# Side-chain swaps in an antibody against a PTS sugar transporter subunit IIA

The target, PTS sugar transporter subunit IIA from Aerococcus (possibly a single domain): MNPSFEGLVSYYPIESVKDRFTVYEKFEKVCQKHQIIDKDYRLSNEFLKREEAGDIEIAPGVVMPHWKDSKILESKIIISPLRPSLAKWNEEIDEVVLVIAVIIKENENETTLKQIISFIQALAKEDFINQLLNGEDFEK

The starting antibody Fv: VH: QVQLQESGAEVMKPGASVKISCKATGYTLTMQPLEWVKQRPGHGLEWIGEILAGLDYTYYNEKFKGKATFTADTSSNTAYMQLSSLTSEDSAVYYCARFTFLANYWGQGTTLTVSS VL: DIELTQSPATLSVTPGDSVSLSCRASQSVGSDLHWYQQKSHESPRLLIKYASKSASGIPSRFSGSGSGTDFTLSINSVETEDFGMYFCQQIESLPYTFGGGTKLEIK

This is the structural model for those sequences.
């Protein structure tokens, strides 16, 4: 899999992972590679902290780990279908088929913020969630 | 598990301002919208607008521009709505709410009475 | 703004009757329409989401249908606890809007 990491939204299918820790580590590594975060920044730990603050499940089988920090260099939305799904995500969330990571730079510019806001507003809509679940179209 | 707890009932004089709070538990206000809704007897439910606190975003229904102002304190996970220049038409129950694909959550409502 | 028109404004029925409540949108909202029940002195309670999907914990006697502009909430065999106000809400576009409501009352 060789997804483009240009722009705000990237499609990043994840294959054959055993648990959510591996998913978060893959996000951390791809973000370090593309200079979304510094090489010493442990994004995976911040996503785990986010889970402690409350619910990340936004639709059946869809979770949205998200984090905003001054050490994030570029805002990014990563759309990651899991192939195959994970039968159990954590103690509160069972099967997960799609992970949407939202990573926000502090003091982001207005144009990028509007794009992020539009994406989050669209998550309230049934047809957008269904489109994300059927995700192969995003490769284009 | 998600709960929205609003501040208590208010009795105010015309021309004053009031600030209603909505404390959220079980989720964070930073990346998920919080909605405000007004209900007067005989007038049904009116959506006032929404705030996405972590993204510096507010949206106001045109009917409430200049009347309502949304703020939030992300460290206490609490949203606020200020109503200004109160009149008797502002007497209503005010709800904070969260509308998601999975579920909708509503605060218990804050009754505002504006009387001279 | 998308106007939602609910009819009838009041529906008087005897427990055991089956009823249908209408919500009509001024333009298409796809399936982005919710139905709420509200009893006196309570917050609205979500009954039906996305036109036809039952919310968690809602009795099976409540069902929804429709898409686009015309929507129906059906209550099969009304029970005494069902009397109260019923609202539709669209979430297709900002500003979100609610219908004026239908009062379901005992005949």
């Amino acid at each position: 899999m060789n997804p483009s990491f240009e722009g705000l939204v990237s499609y990043y299918p994840i294959e054959s992972v055993k648990d959510r820790f591996t998913v978060y580590e893959k996000f951390e590594k791809v973000c370090q590679k593309h200079q979304i975060i510094d090489k010493d920044y442990r994004l995976s730990n911040e996503f785990l902290k986010r889970e402690e603050a409350g619910d990340i499940e936004i639709a059946p089988g869809v979770v949205m780990p998200h984090w905003k920090d001054s050490k994030i260099l570029e805002s990014k939305i990563i759309i990651s279908p899991l192939r195959p799904s994970l039968a159990k995500w954590n103690e509160e969330i069972d099967e997960v088929v799609l992970v949407i990571a939202v990573i926000i730079k502090e003091n982001e510019n207005e144009t990028t913020l509007k794009q992020i806001i539009s994406f989050i507003q669209a998550l309230a809509k049934e047809d957008f969630i269904n489109q994300l679940l059927n995700g192969e179209d995003f490769e284009k | 598990q998600v709960q929205l707890q609003e501040s208590g009932a208010e009795v105010m004089k015309p021309g004053a301002s009031v600030k209603i709070s909505c404390k959220a538990t079980g989720y964070t206000l930073t990346m998920q919208p919080l909605e405000w809704v007004k209900q007067r007897p005989g007038h049904g439910l009116e959506w006032i607008g929404e705030i996405l606190a972590g993204l510096d975003y507010t949206y106001y229904n045109e009917k409430f521009k200049g009347k309502a102002t949304f703020t939030a304190d992300t460290s206490s996970n609490t949203a606020y709505m200020q109503l200004s220049s109160l009149t008797s038409e502002d007497s209503a129950v005010y709800y904070c709410a969260r509308f998601t694909f999975l579920a909708n959550y509503w605060g218990q409502g804050t009754t505002l009475t504006v009387s001279s | 703004d998308i106007e939602l028109t609910q009819s009838p404004a009041t529906l008087s029925v005897t427990p055991g009757d089956s009823v249908s409540l209408s919500c009509r949108a001024s333009q298409s909202v796809g399936s982005d329409l919710h139905w709420y029940q509200q009893k006196s002195h309570e917050s609205p309670r979500l009954l039906i989401k996305y036109a036809s999907k039952s919310a968690s914990g809602i009795p099976s006697r409540f069902s929804g249908s429709g898409s686009g502009t015309d929507f129906t909430l059906s209550i099969n065999s009304v029970e005494t606890e069902d009397f109260g106000m019923y609202f539709c809400q669209q979430i297709e576009s900002l500003p979100y809007t609610f219908g004026g409501g239908t009062k379901l009352e005992i005949k």

The target site combines a helical surface (Leu113, Ile116, Ile117, Ile120, Gln121), strand residues (His66, Lys68, Ile104), a loop from Asp55 to Pro60, and the stretch around Lys125 and Glu126. Heavy-chain loops cover most of it, while the light chain meets the Glu126 edge. Numbering is sequential along each chain, and residues not labelled heavy or light are the target's.

Every structure and binding outcome here is computed rather than measured. Each step is compared with the baseline, the best design so far.

## Step 1: heavy leucine 55 to phenylalanine

This swap is predicted to bind worse, so the baseline stays. Heavy Leu55, in CDR-H2, rests against Ile104, Leu113, Ile116 and Ile117. Phenylalanine keeps those and adds Ile120, which heavy Pro33 loses. The ring may fit awkwardly, but with other contacts also gained, the cause is unclear.

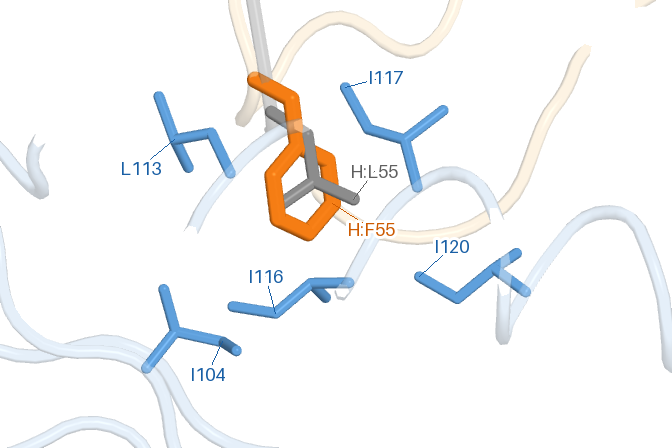
Heavy leucine 55 to phenylalanine beside Ile104, Leu113, Ile116, Ile117 and Ile120, with the old side chain gray, the new one orange and target residues blue. Only one of the repeated predictions is pictured each time, with dashes for its possible hydrogen bonds; the text follows the consensus of the predictions, so the two can differ.

## Step 2: heavy threonine 30 to histidine, light isoleucine 91 to tyrosine

The pair is far inferior by the score and is dropped. Heavy 30 goes from grazing His66 to grazing Lys68, and light 91 stays marginal beside Ala124 and Lys125. Meanwhile heavy Phe101 loses Ile129, and light Ser31 loses its hydrogen bond to Glu126. The added bulk may disturb neighbouring loops.

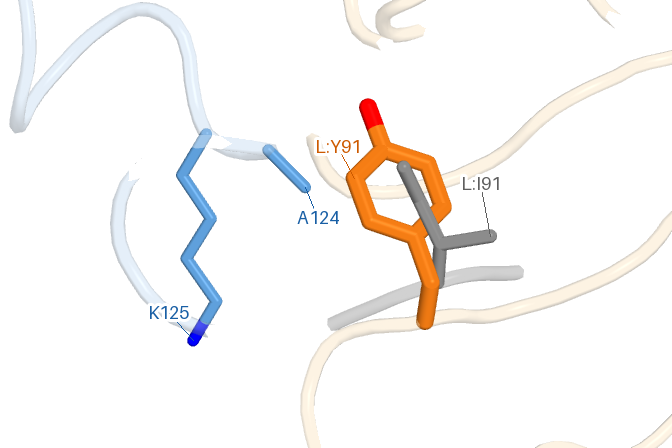
Light isoleucine 91 to tyrosine near Ala124 and Lys125.

## Step 3: heavy threonine 30 to aspartate, heavy methionine 31 to leucine

Predicted to bind better, this design becomes the baseline. Where threonine only brushed His66, heavy Asp30 hydrogen-bonds to it and forms a salt bridge with Arg50, a natural partner for a carboxylate. Heavy Leu31 keeps His66 and Ile104 and trades Lys68 for the nonpolar Val102. Both changes make chemical sense, and their contributions cannot be separated.

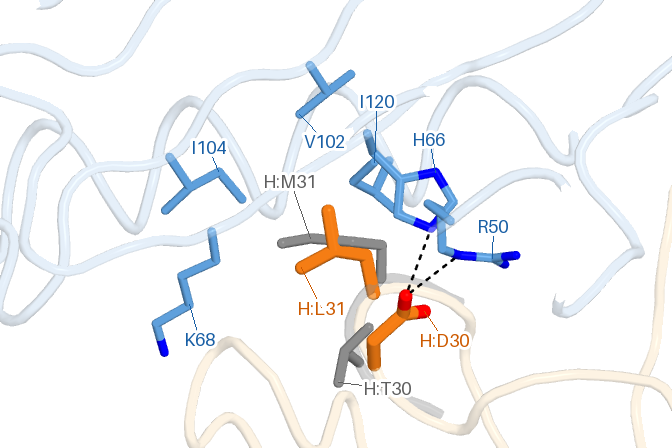
Heavy threonine 30 to aspartate and methionine 31 to leucine, with Arg50, His66, Lys68, Val102 and Ile104.

## Step 4: heavy tyrosine 57 to leucine, heavy arginine 98 to asparagine

These swaps are predicted to bind far worse and are discarded. Heavy Tyr57 lay against Ile117 and hydrogen-bonded to Gln121, while heavy Arg98 formed a salt bridge with Asp55. Asparagine finds no stable partner, and the antibody adopts a different pose, with heavy Leu57 on Ile104 and Leu113. Either original residue, or both, may help fix the orientation.

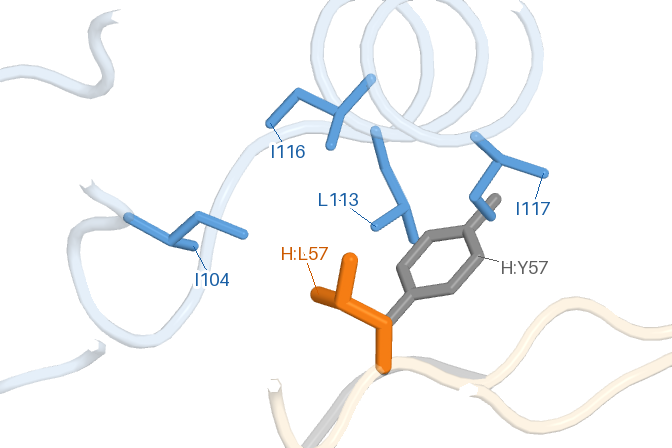
Heavy tyrosine 57 to leucine near Ile104, Leu113, Ile116 and Ile117, with the old binder overlaid on the new pose.

## Step 5: light isoleucine 91 to serine

The score is about level, and the baseline stands. Both side chains merely skim Ala124 and Lys125, so shrinking this CDR-L3 residue plausibly removes little. Heavy Leu102 loses Ile58 without evident cost.

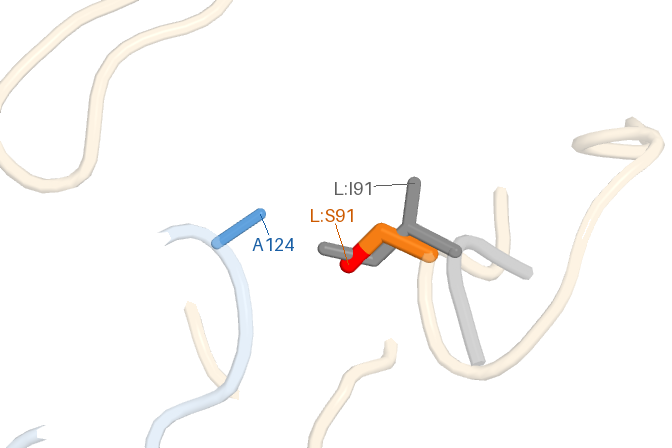
Light isoleucine 91 to serine beside Ala124.

## Step 6: heavy leucine 31 to alanine, light tyrosine 50 to lysine

By the score this variant is far inferior, so neither swap is kept. Alanine retains His66 but cannot reach Val102 or Ile104. Light Tyr50 lay against Glu126 and hydrogen-bonded to the Ala124 backbone, whereas lysine hardly meets Glu126 despite its opposite charge. New salt bridges elsewhere, to Lys68 and Lys125, apparently cannot replace the lost packing.

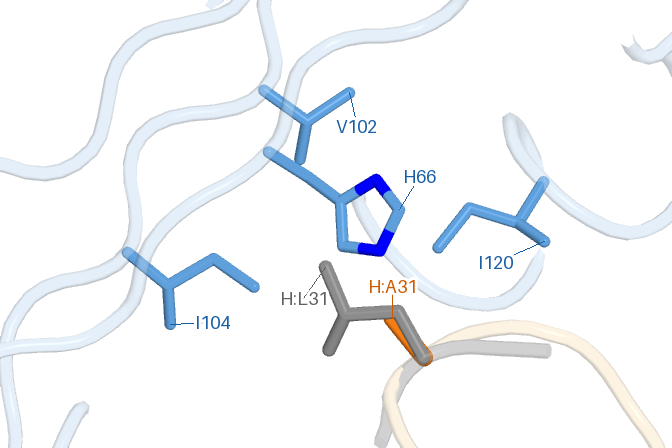
Heavy leucine 31 to alanine, with His66, Val102, Ile104 and Ile120.

## Step 7: heavy proline 33 to phenylalanine

This single swap is predicted to bind better and joins the baseline. Proline touched Ile120, while the larger ring covers both Ile120 and Gln121. Heavy Leu31 now reaches Ile120 too, although heavy Leu55 loses Ile116. Burying more of the helix around Ile120 is the likely benefit.

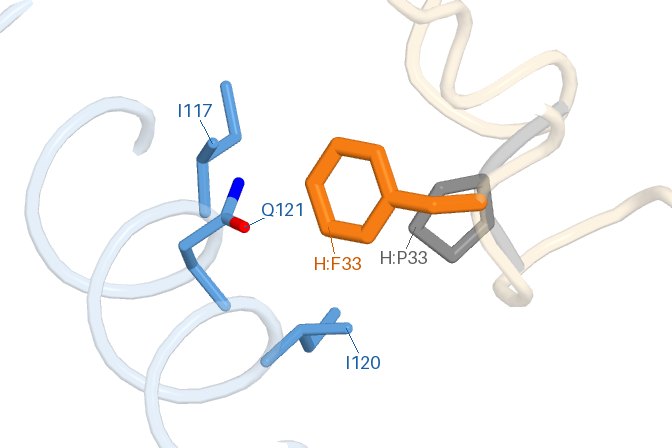
Heavy proline 33 to phenylalanine beside Ile117, Ile120 and Gln121.

## Step 8: heavy leucine 31 to methionine, heavy leucine 55 to isoleucine

The combination is predicted to bind worse and is set aside. Methionine keeps leucine's partners, His66, Ile104 and Ile120. Heavy Ile55, branched closer to the backbone, keeps Leu113 but exchanges Ile104 for Ile117. The salt bridge from heavy Asp30 to Arg50 and the hydrogen bond from heavy Gln32 to the Asp55 backbone also disappear, which may explain the decline.

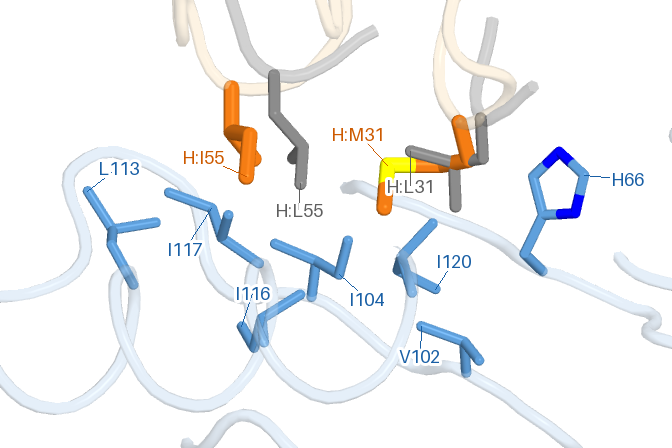
Heavy leucine 31 to methionine and leucine 55 to isoleucine, with His66, Ile104, Leu113, Ile117 and Ile120.

## Step 9: heavy glycine 54 to tyrosine

Predicted binding is essentially unchanged, so glycine stays. Tyrosine preserves glycine's backbone hydrogen bond to Lys68, bonds to that residue's backbone, and lies against His66, Lys68 and Ile104. Heavy Gln32 loses its bond to Asp55. There is room for a ring here, but the extra contacts bring no net gain.

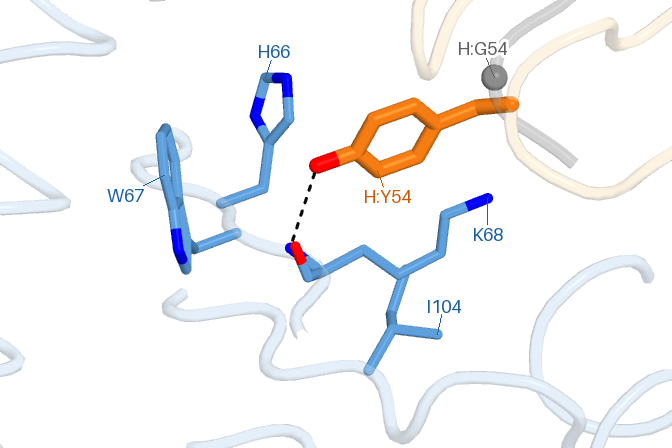
Heavy glycine 54 to tyrosine with His66, Trp67, Lys68 and Ile104.

## Step 10: heavy threonine 28 to isoleucine, heavy glutamine 32 to phenylalanine

The result is superior by the score, and both swaps carry forward. The old residues hydrogen-bonded to the target backbone, heavy Thr28 at Ala53 and heavy Gln32 at Asp55. Now heavy Ile28 leans on Arg50 and Ala53, and heavy Phe32 nestles against Ile58, Met64 and His66. Together, the nonpolar contacts seem to outweigh hydrogen bonds that water could also supply.

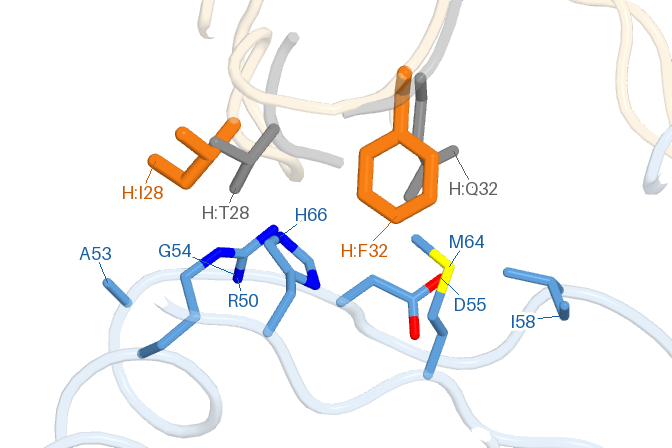
Heavy threonine 28 to isoleucine and glutamine 32 to phenylalanine, with Arg50, Ala53, Asp55, Ile58, Met64 and His66.

## Step 11: heavy glycine 54 to tryptophan, light tyrosine 50 to asparagine

This pair scores about the same and is not adopted. Tryptophan keeps the backbone bond to Lys68 and spreads over His66, Trp67 and Lys68. Asparagine gives up light Tyr50's bond to Ala124 and most of its contact with Glu126. Gains and losses may cancel, or both may be small.

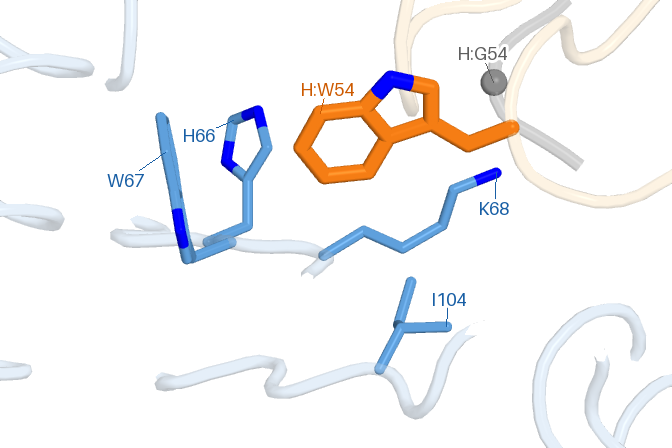
Heavy glycine 54 to tryptophan with His66, Trp67, Lys68 and Ile104.

## Step 12: heavy phenylalanine 101 to tyrosine, light leucine 94 to glycine

No clear change in binding is predicted, and the baseline holds. In CDR-H3, either ring contacts Ala59, Pro60, Glu126 and Ile129, so the hydroxyl seems to add little. Glycine removes only light Leu94's faint contact with Gln121, though heavy Glu50 also loses its hydrogen bond there.

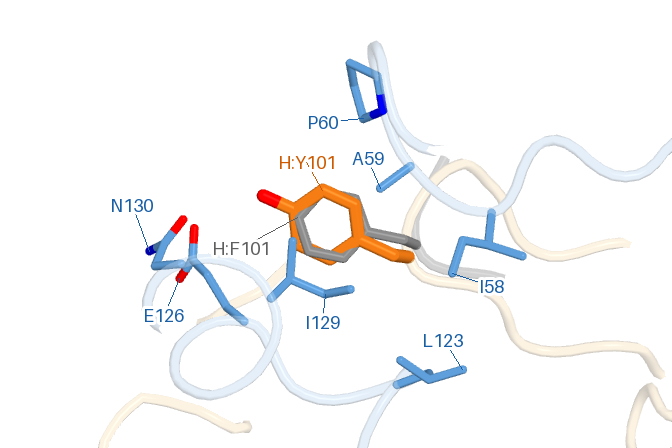
Heavy phenylalanine 101 to tyrosine among Ala59, Pro60, Glu126 and Ile129.

## Step 13: heavy leucine 31 to methionine, light glutamate 92 to tyrosine

By the score these swaps make little difference, and neither is retained. Methionine holds His66 and Ile104 but loses Ile120. Light 92 hydrogen-bonds to Lys125 through its backbone, which tyrosine can do just as glutamate does.

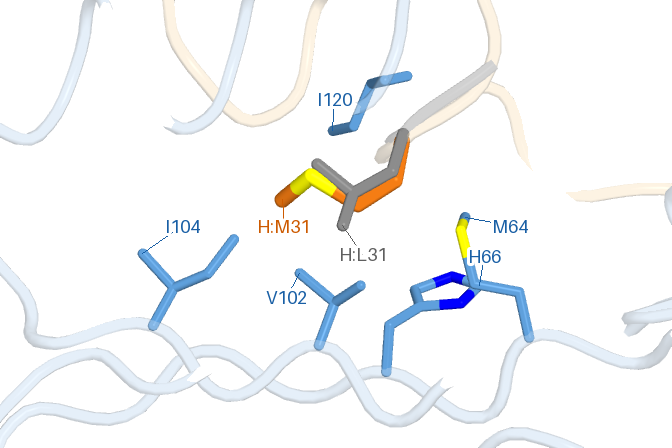
Heavy leucine 31 to methionine with Met64, His66, Val102, Ile104 and Ile120.

## Step 14: heavy leucine 31 to methionine, light lysine 53 to aspartate

The design is predicted to bind about as well, leaving the baseline in place. Methionine again keeps His66 and Ile104 without Ile120. Aspartate replaces light Lys53's salt bridge to Glu126 with a nearby like charge, perhaps tolerated because water screens this edge. Methionine's showing in these two steps also hints that heavy Ile55 was the liability in step 8.

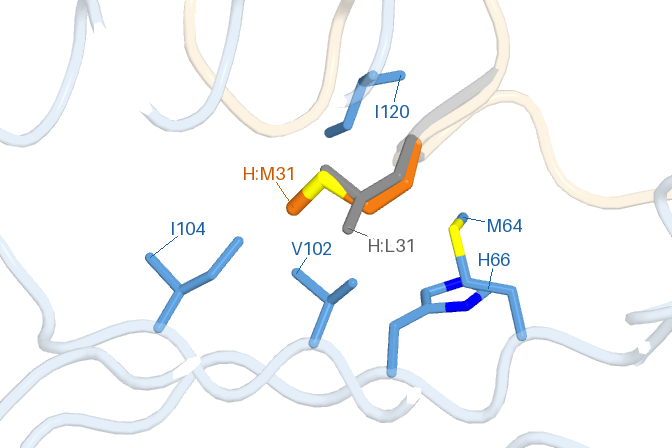
Heavy leucine 31 to methionine near Met64, His66, Val102, Ile104 and Ile120.

## Step 15: heavy leucine 52 to isoleucine, light aspartate 32 to tyrosine

This variant is inferior by the score and is not kept. Heavy 52 loses its faint contact with Ile117 and Ile120. Light 32, previously just brushing Lys125 and Glu126, now rests on Lys125 and hydrogen-bonds to Asp127. However, heavy Phe32 loses Ile58, heavy Glu50 its bond to Gln121, and light Tyr50 its packing on Glu126. These scattered losses may outweigh the gains.

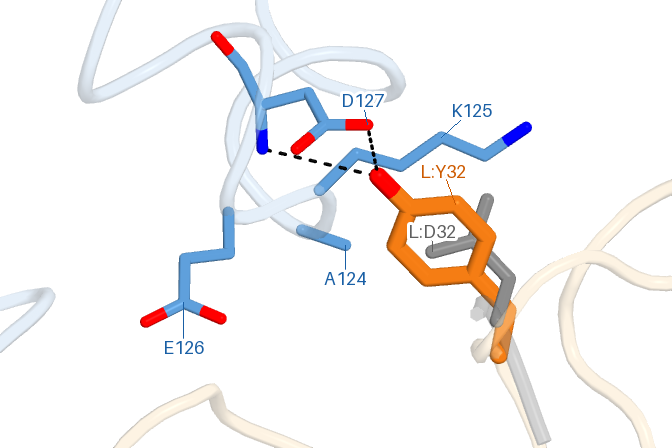
Light aspartate 32 to tyrosine with Ala124, Lys125, Glu126 and Asp127.

## The resulting design

The best design comes from step 10. It carries heavy Ile28, Asp30, Leu31, Phe32 and Phe33, all in CDR-H1, and is predicted to bind far better than the start, with a confidently modelled interface.

Its sequence: VH: QVQLQESGAEVMKPGASVKISCKATGYILDLFFLEWVKQRPGHGLEWIGEILAGLDYTYYNEKFKGKATFTADTSSNTAYMQLSSLTSEDSAVYYCARFTFLANYWGQGTTLTVSS VL: DIELTQSPATLSVTPGDSVSLSCRASQSVGSDLHWYQQKSHESPRLLIKYASKSASGIPSRFSGSGSGTDFTLSINSVETEDFGMYFCQQIESLPYTFGGGTKLEIK

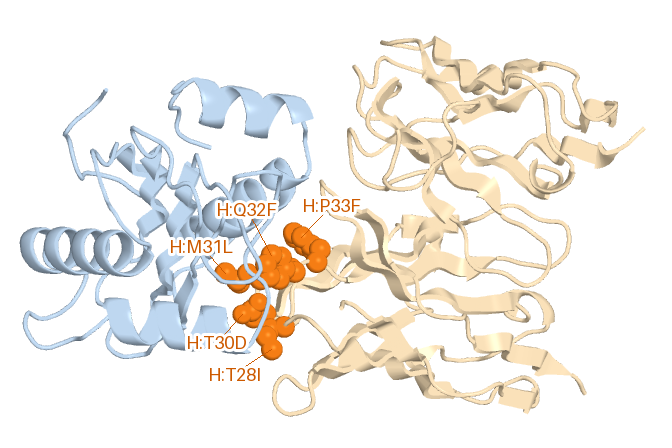
The final complex, with the target pale blue, the antibody pale orange and the changed side chains as orange spheres.

## What this target wants from a binder

The predictions favor a largely hydrophobic CDR-H1 with one well-placed acid. That means isoleucine at heavy 28 over Arg50 and Ala53, aspartate at heavy 30 facing Arg50 and His66, and leucine or methionine at heavy 31 against His66 and Ile104. Phenylalanines suit heavy 32, on Ile58 and Met64, and heavy 33, on Ile120 and Gln121. Of these swaps, only heavy Phe33 is tested alone.

They also favor keeping heavy Leu55 on Ile104 and Leu113, heavy Tyr57 and Arg98, and an aromatic ring at heavy 101 that, with heavy Leu102, covers Ala59 and Pro60. Heavy 54 accepts large rings without a net gain, and the light-chain edge tolerates several swaps but rewards none of those tried.

The models argue against phenylalanine at heavy 55 and, on paired evidence only, against isoleucine at heavy 52 or 55, alanine at heavy 31, lysine at light 50, histidine at heavy 30 and tyrosine at light 32 or 91. They favor new contacts that preserve the pose and the packing already in place.